Researcher: The target is a bacterial DUF4402 domain-containing protein: MKRKWAAITAGALLATLVASHGWAQEMVIQNNRGLSFGSFVAGSGGSVAVSPSGQRSAGGDVLLIRSGEGIAAEFTVTGDTQATYTIQLPGDDFVTLTGPGSDMFINAFTSAPSGAGGQLSAGGSQSLTVGGTLNVGIAQGPGDYAGTFSVIVNYN

The starting binder is a nanobody: QVQLVESGGGLVQPGGSLRLSCAASGFTFSKYIMSWVRQAPGEGFEWVSSINTRGKTEDGDSAKGRFTTSRDDAKNTLYLQMSNLQPEDTGVYYCATVIPTGAFGGSASWGQGTQVTVSS

Where do they meet?

Modeller: Numbering each chain sequentially, the binder's CDR1 and CDR2 loops gather around Phe94 in a target loop. Its CDR3 and framework rest against target strands bearing Leu14, Leu17, Thr148 and Ile152. Nothing here has been made or assayed; structures and outcomes alike are computed.

Researcher: Binder Ser50 and Glu58 in CDR2 both lie against target Phe94, and Glu58 hydrogen-bonds to the backbone of target Gly91. Is the binder improved by Ser50→Ile + Glu58→Leu?

Modeller: It appears not; predicted binding worsens sharply, and the mutant has no reliable placement. Isoleucine may crowd Phe94, and leucine's side chain cannot hydrogen-bond.

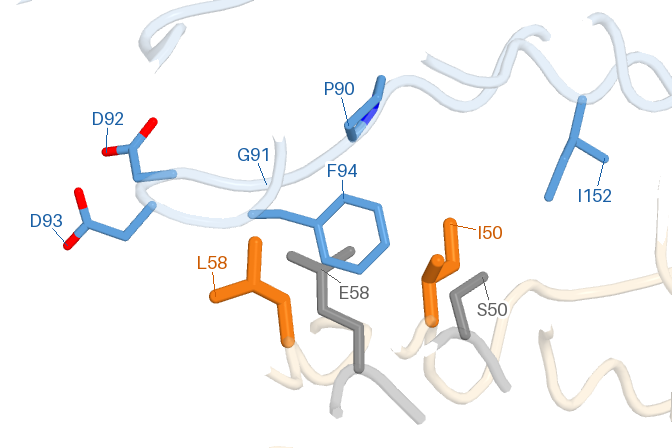
Ser50→Ile + Glu58→Leu near target Gly91 and Phe94, with old side chains gray, new ones orange and target residues blue. These views use one predicted model apiece and draw its polar contacts as dashes; the discussion ignores those that don't recur across predictions.

Researcher: In CDR3, Pro100 rests on target Thr148, and the Ala103 backbone hydrogen-bonds to target Thr9. Would Pro100→Glu + Ala103→Pro likely compromise the binder's hold?

Modeller: Unlikely; the hold is predicted to tighten, making this the current lead. The binder shifts, with Glu100 against target Leu13 and Pro103 just grazing it. Relocating a rigid proline may reshape the loop.

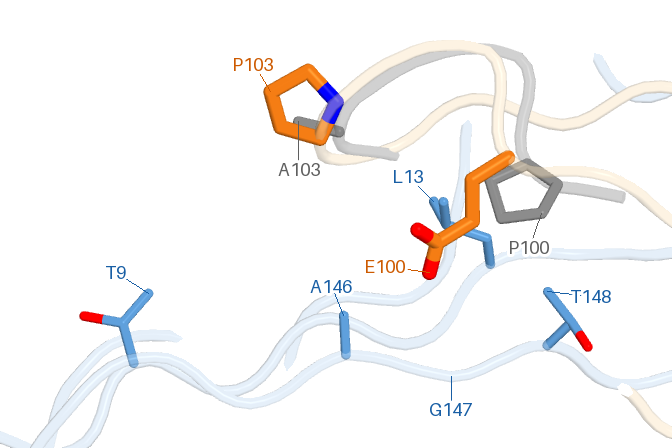
Pro100→Glu + Ala103→Pro near target Thr9, Leu13 and Thr148.

Researcher: Thr53 in CDR2 skims target Thr96, as Pro103 does target Leu13. Does Thr53→Ser + Pro103→Thr represent an improvement?

Modeller: Yes, a predicted improvement, and it becomes the current lead. Ser53 still skims Thr96, while Thr103 has no lasting contact. Elsewhere, binder Glu100 meets target Thr148, and the binder's Gly106 backbone hydrogen-bonds to target Asn31. A more flexible CDR3 may settle better.

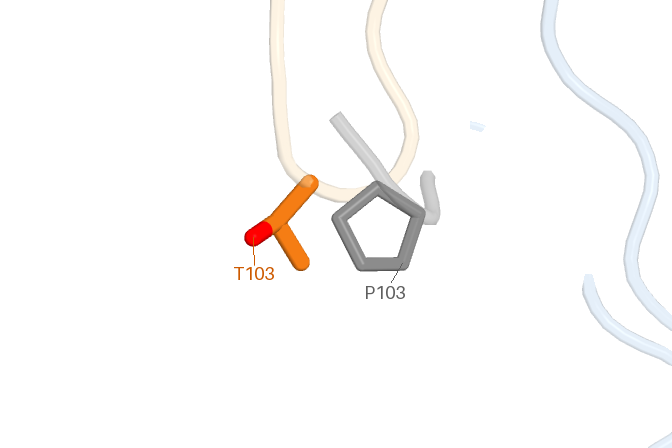
Pro103→Thr, with no target residue near enough to draw.

Researcher: Neither Thr103 nor Ser107 in CDR3 keeps steady contact with the target. Is the binder improved by Thr103→Pro + Ser107→Glu?

Modeller: It appears not; modelled binding worsens. Neither new residue engages the target either, so contacts don't explain the loss.

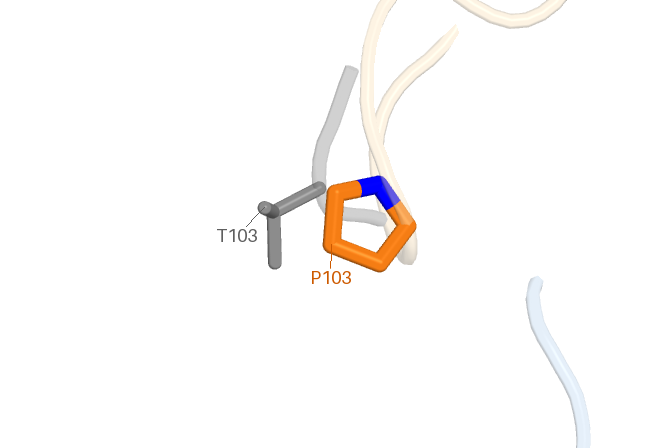
Thr103→Pro, with no target residue within drawing range.

Researcher: Tyr32 in CDR1 grazes target Thr148, while Ala96 at the start of CDR3 has no stable contact. Would Tyr32→Arg + Ala96→Phe weaken the hold?

Modeller: Yes, a weaker hold is expected. Arg32 still grazes Thr148 and Phe96 brushes target Leu13 and Ser150, but binder Gly106 loses its bond to target Asn31. The bulky ring may displace CDR3.

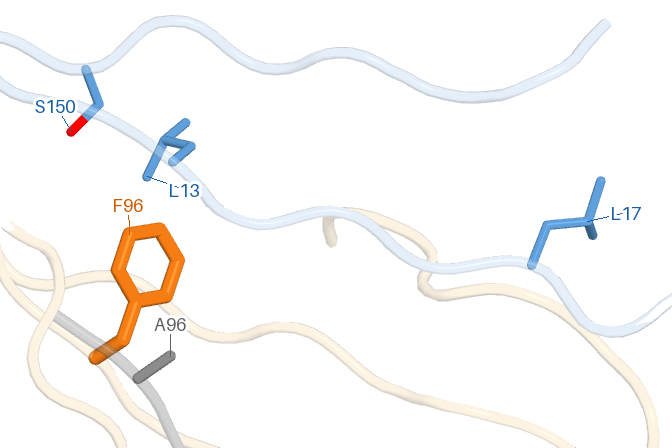
Ala96→Phe near target Leu13, Leu17 and Ser150.

Researcher: Ser50 and Asn52 in CDR2 both touch target Phe94, and Asn52 hydrogen-bonds to its backbone. Is the Ser50→Phe + Asn52→His mutant an improvement?

Modeller: No, a large predicted regression, with no dependable binding arrangement. Two added rings may leave Phe94 too little room.

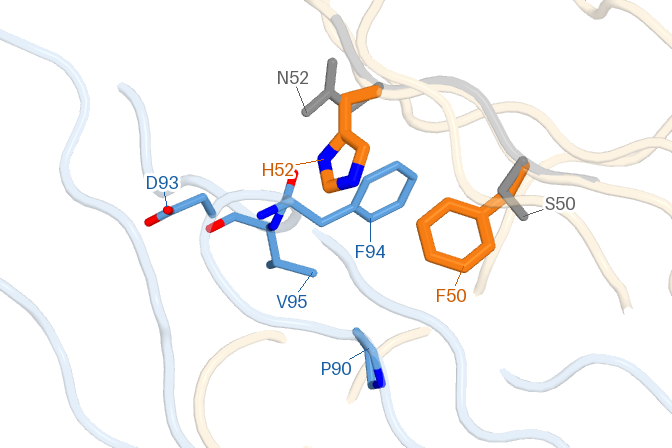
Ser50→Phe + Asn52→His, overlaid on the current lead's pose, near target Asp93 and Phe94.

Researcher: Ser50 adjoins target Phe94, and Val98 in CDR3 sits against target Ala15 and Thr148. Is the binder improved by Ser50→Thr + Val98→Leu?

Modeller: It appears not; computed binding falls steeply, and the mutant cannot be placed with confidence. Each edit adds just one carbon, suggesting that at least one position is a tight fit.

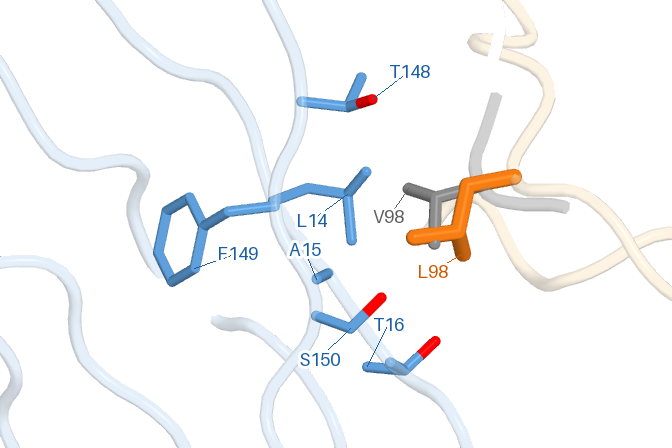
Val98→Leu near target Ala15 and Thr148.

Researcher: Gly106 in CDR3 hydrogen-bonds through its backbone to target Asn31 and the backbone of target Leu14. With Ser50 beside target Phe94, would Ser50→Leu + Gly106→Ala compromise the hold?

Modeller: Yes, severely, according to the prediction, which finds no convincing pose. Leucine may crowd Phe94, or alanine may disfavor a backbone shape that glycine allows.

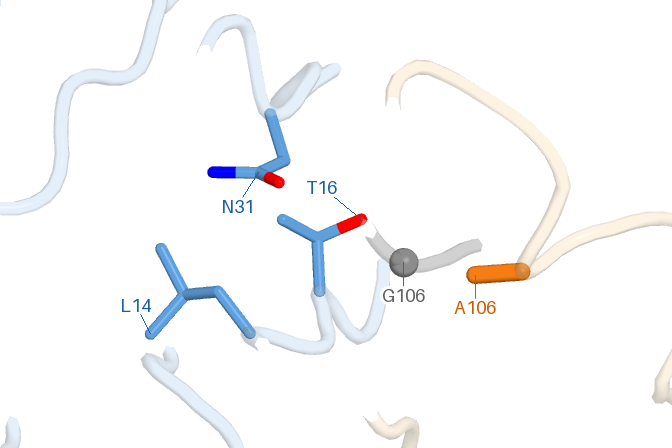
Gly106→Ala, overlaid on the current lead's pose, near target Leu14, Thr16 and Asn31.

Researcher: Asn52 touches target Phe94 and bonds to its backbone, while Ser107 has no regular partner. Does Asn52→Arg + Ser107→Lys represent an improvement?

Modeller: No, a major computed regression, leaving the binder's position uncertain. Arginine may be too long to reproduce asparagine's hydrogen bond, though the lysine could contribute too.

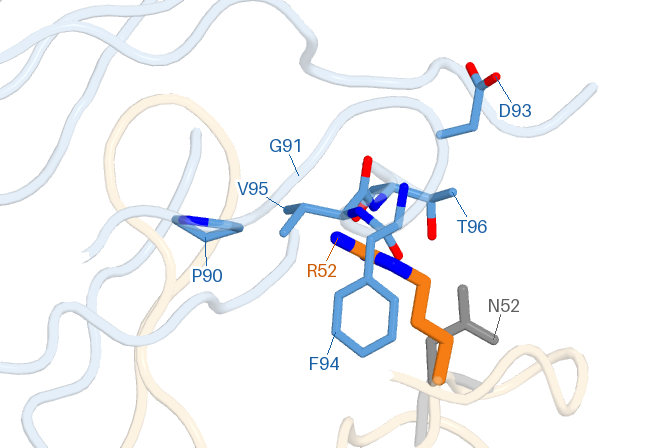
Asn52→Arg, overlaid on the current lead's pose, near target Asp93, Phe94 and Val95.

Researcher: In CDR3, Ile99 makes no consistent contact, and Ala108 only brushes target Thr16 and Leu17. Is the binder improved by Ile99→Leu + Ala108→Ile?

Modeller: It appears so; predicted binding strengthens, and this becomes the current lead. Ile108 nestles against Leu17, and Leu99 lightly touches target Thr148. Burying more hydrophobic surface at Leu17 is a plausible reason, although neither edit appears alone.

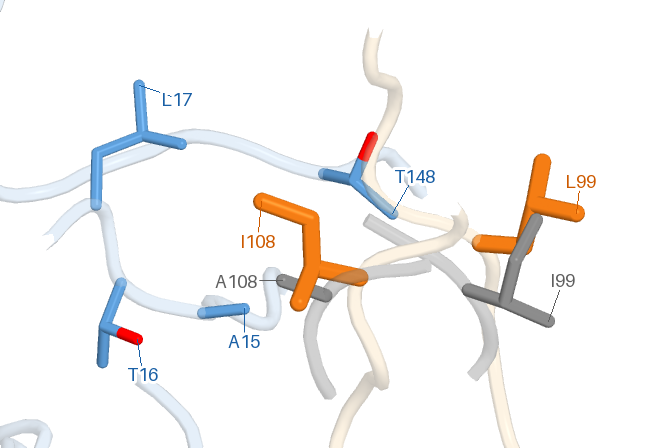
Ile99→Leu + Ala108→Ile near target Thr16, Leu17 and Thr148.

Researcher: Ile51 in CDR2 just reaches target Phe94, and Phe104 in CDR3 skims target Asn31. Would Ile51→Trp + Phe104→Trp loosen the hold?

Modeller: Yes, the modelled hold is far weaker. Trp51 still only grazes Phe94, but the binder shifts. Trp104 meets target Ile71 and pairs backbones with target Gly34, while binder Val98 and Ile108 gain target Ala12 and Leu14, respectively. These new contacts may come at the cost of a poorer overall fit.

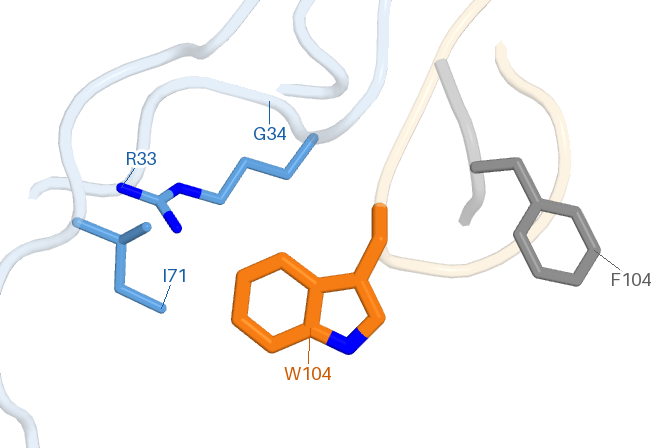
Phe104→Trp near target Arg33, Gly34 and Ile71.

Researcher: Arg54 in CDR2 lies on target Phe105. Binder Val98 touches target Ala15 and Thr148, and its backbone hydrogen-bonds to the latter. Is Arg54→Tyr + Val98→Phe an improvement?

Modeller: No, a predicted regression. Tyr54 trades Phe105 for contact with target Thr96 and a hydrogen bond to target Asp103. Phe98 keeps touching Thr148 but loses Ala15 and the backbone bond. The gains apparently don't repay the losses.

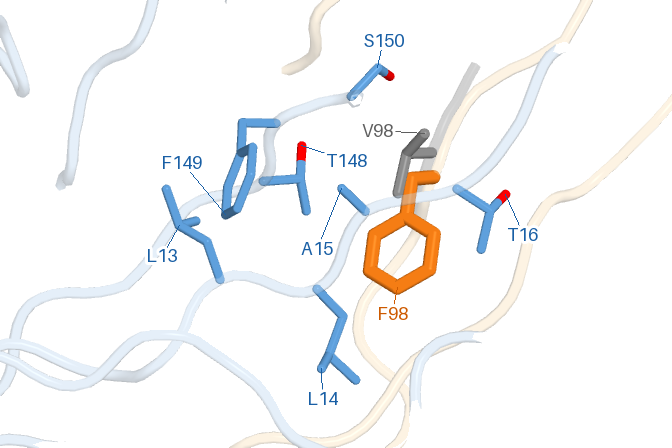
Val98→Phe near target Ala15, Thr148 and Ser150.

Researcher: Ile51 grazes target Phe94, and Gly105 in CDR3 brushes target Leu13 and Asn31. Is the binder improved by Ile51→Thr + Gly105→Gln?

Modeller: It appears not; predicted binding is about the same, so the current lead stays. Thr51 keeps the light touch, and Gln105 has no lasting contact. Both positions seem peripheral enough to tolerate these edits.

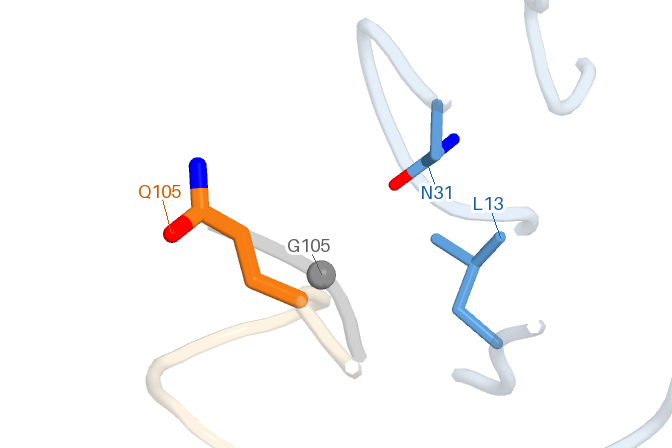
Gly105→Gln near target Leu13 and Asn31.

Researcher: Leu99 skims target Thr148, and Ile108 rests on target Leu17. Would Leu99→Lys + Ile108→Ser in CDR3 compromise the hold?

Modeller: Yes, a large loss is predicted. Lys99 has no steady partner, and Ser108 leaves Leu17 to hydrogen-bond with the backbone of target Ala12. Binder Val98 also loses its bond to Thr148. Polar side chains here seem a poor substitute for hydrophobic packing.

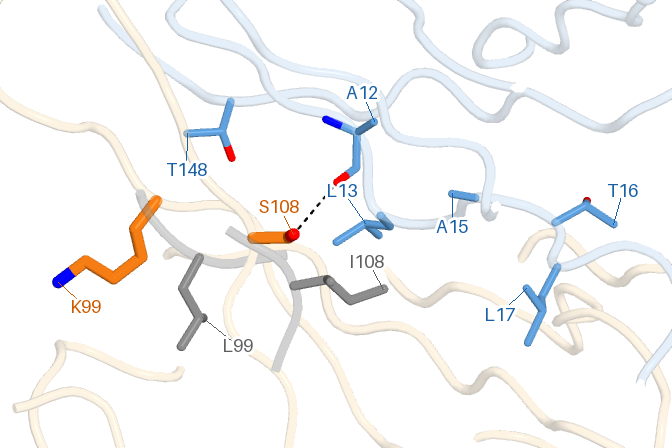
Leu99→Lys + Ile108→Ser near target Ala12, Leu17 and Thr148.

Researcher: Tyr32 lightly touches target Thr148, and Ser50 sits against target Phe94. Does Tyr32→Leu + Ser50→Lys represent an improvement?

Modeller: No, a steep predicted regression. Leu32 still grazes Thr148, and Lys50 keeps Phe94 while hydrogen-bonding to target Ser150. Binder Phe104 gains target Ser36, but binder Val98 loses its backbone bond to Thr148. Fitting in the long lysine may disturb the neighboring interface.

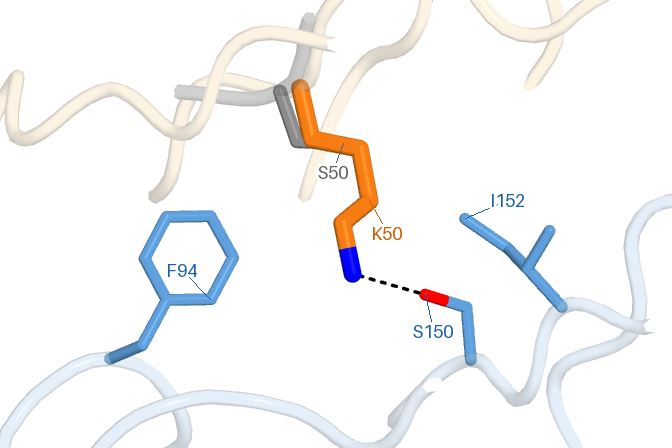
Ser50→Lys near target Phe94, Ser150 and Ile152.

Researcher: Which design comes out best?

Modeller: The current lead, predicted to bind far better than the start, carries Thr53→Ser + Ile99→Leu + Pro100→Glu + Ala103→Thr + Ala108→Ile: QVQLVESGGGLVQPGGSLRLSCAASGFTFSKYIMSWVRQAPGEGFEWVSSINSRGKTEDGDSAKGRFTTSRDDAKNTLYLQMSNLQPEDTGVYYCATVLETGTFGGSISWGQGTQVTVSS

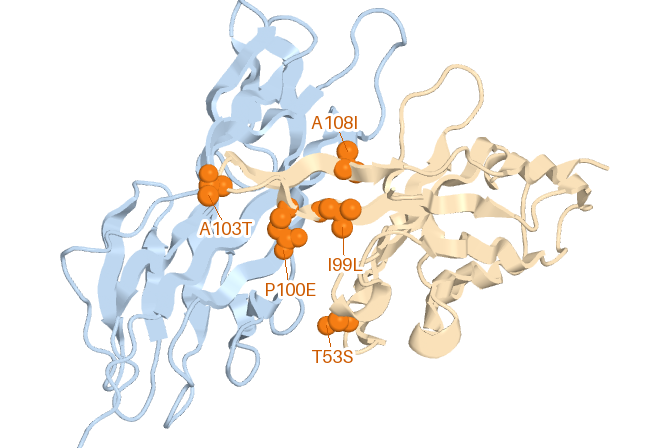
The final complex, with the target pale blue, the binder pale orange and side chains that differ from the start as orange spheres.

Researcher: What does this target want from a binder?

Modeller: The predictions favor surrounding target Phe94 with binder Ile33, a small Ser50, and Asn52, Lys56 and Glu58, three polar residues that hydrogen-bond to the target loop's backbone. Nearby, binder Arg54 covers target Phe105.

Along the strands, they favor hydrophobic binder residues Val37, Trp47, Ile108 and Trp110 around target Leu17, with binder Phe45 pairing backbones with target Ser20. A compact binder Val98 fits against target Ala15 and Thr148, keeping its backbone bond, and binder Glu100 also rests on Thr148.

Because edits come in pairs, individual blame is inferred. Still, the predictions argue against enlarging binder Ser50, Asn52 or Val98, making positions 99 and 108 polar together, or adding bulky rings that gain contacts while disturbing the existing fit.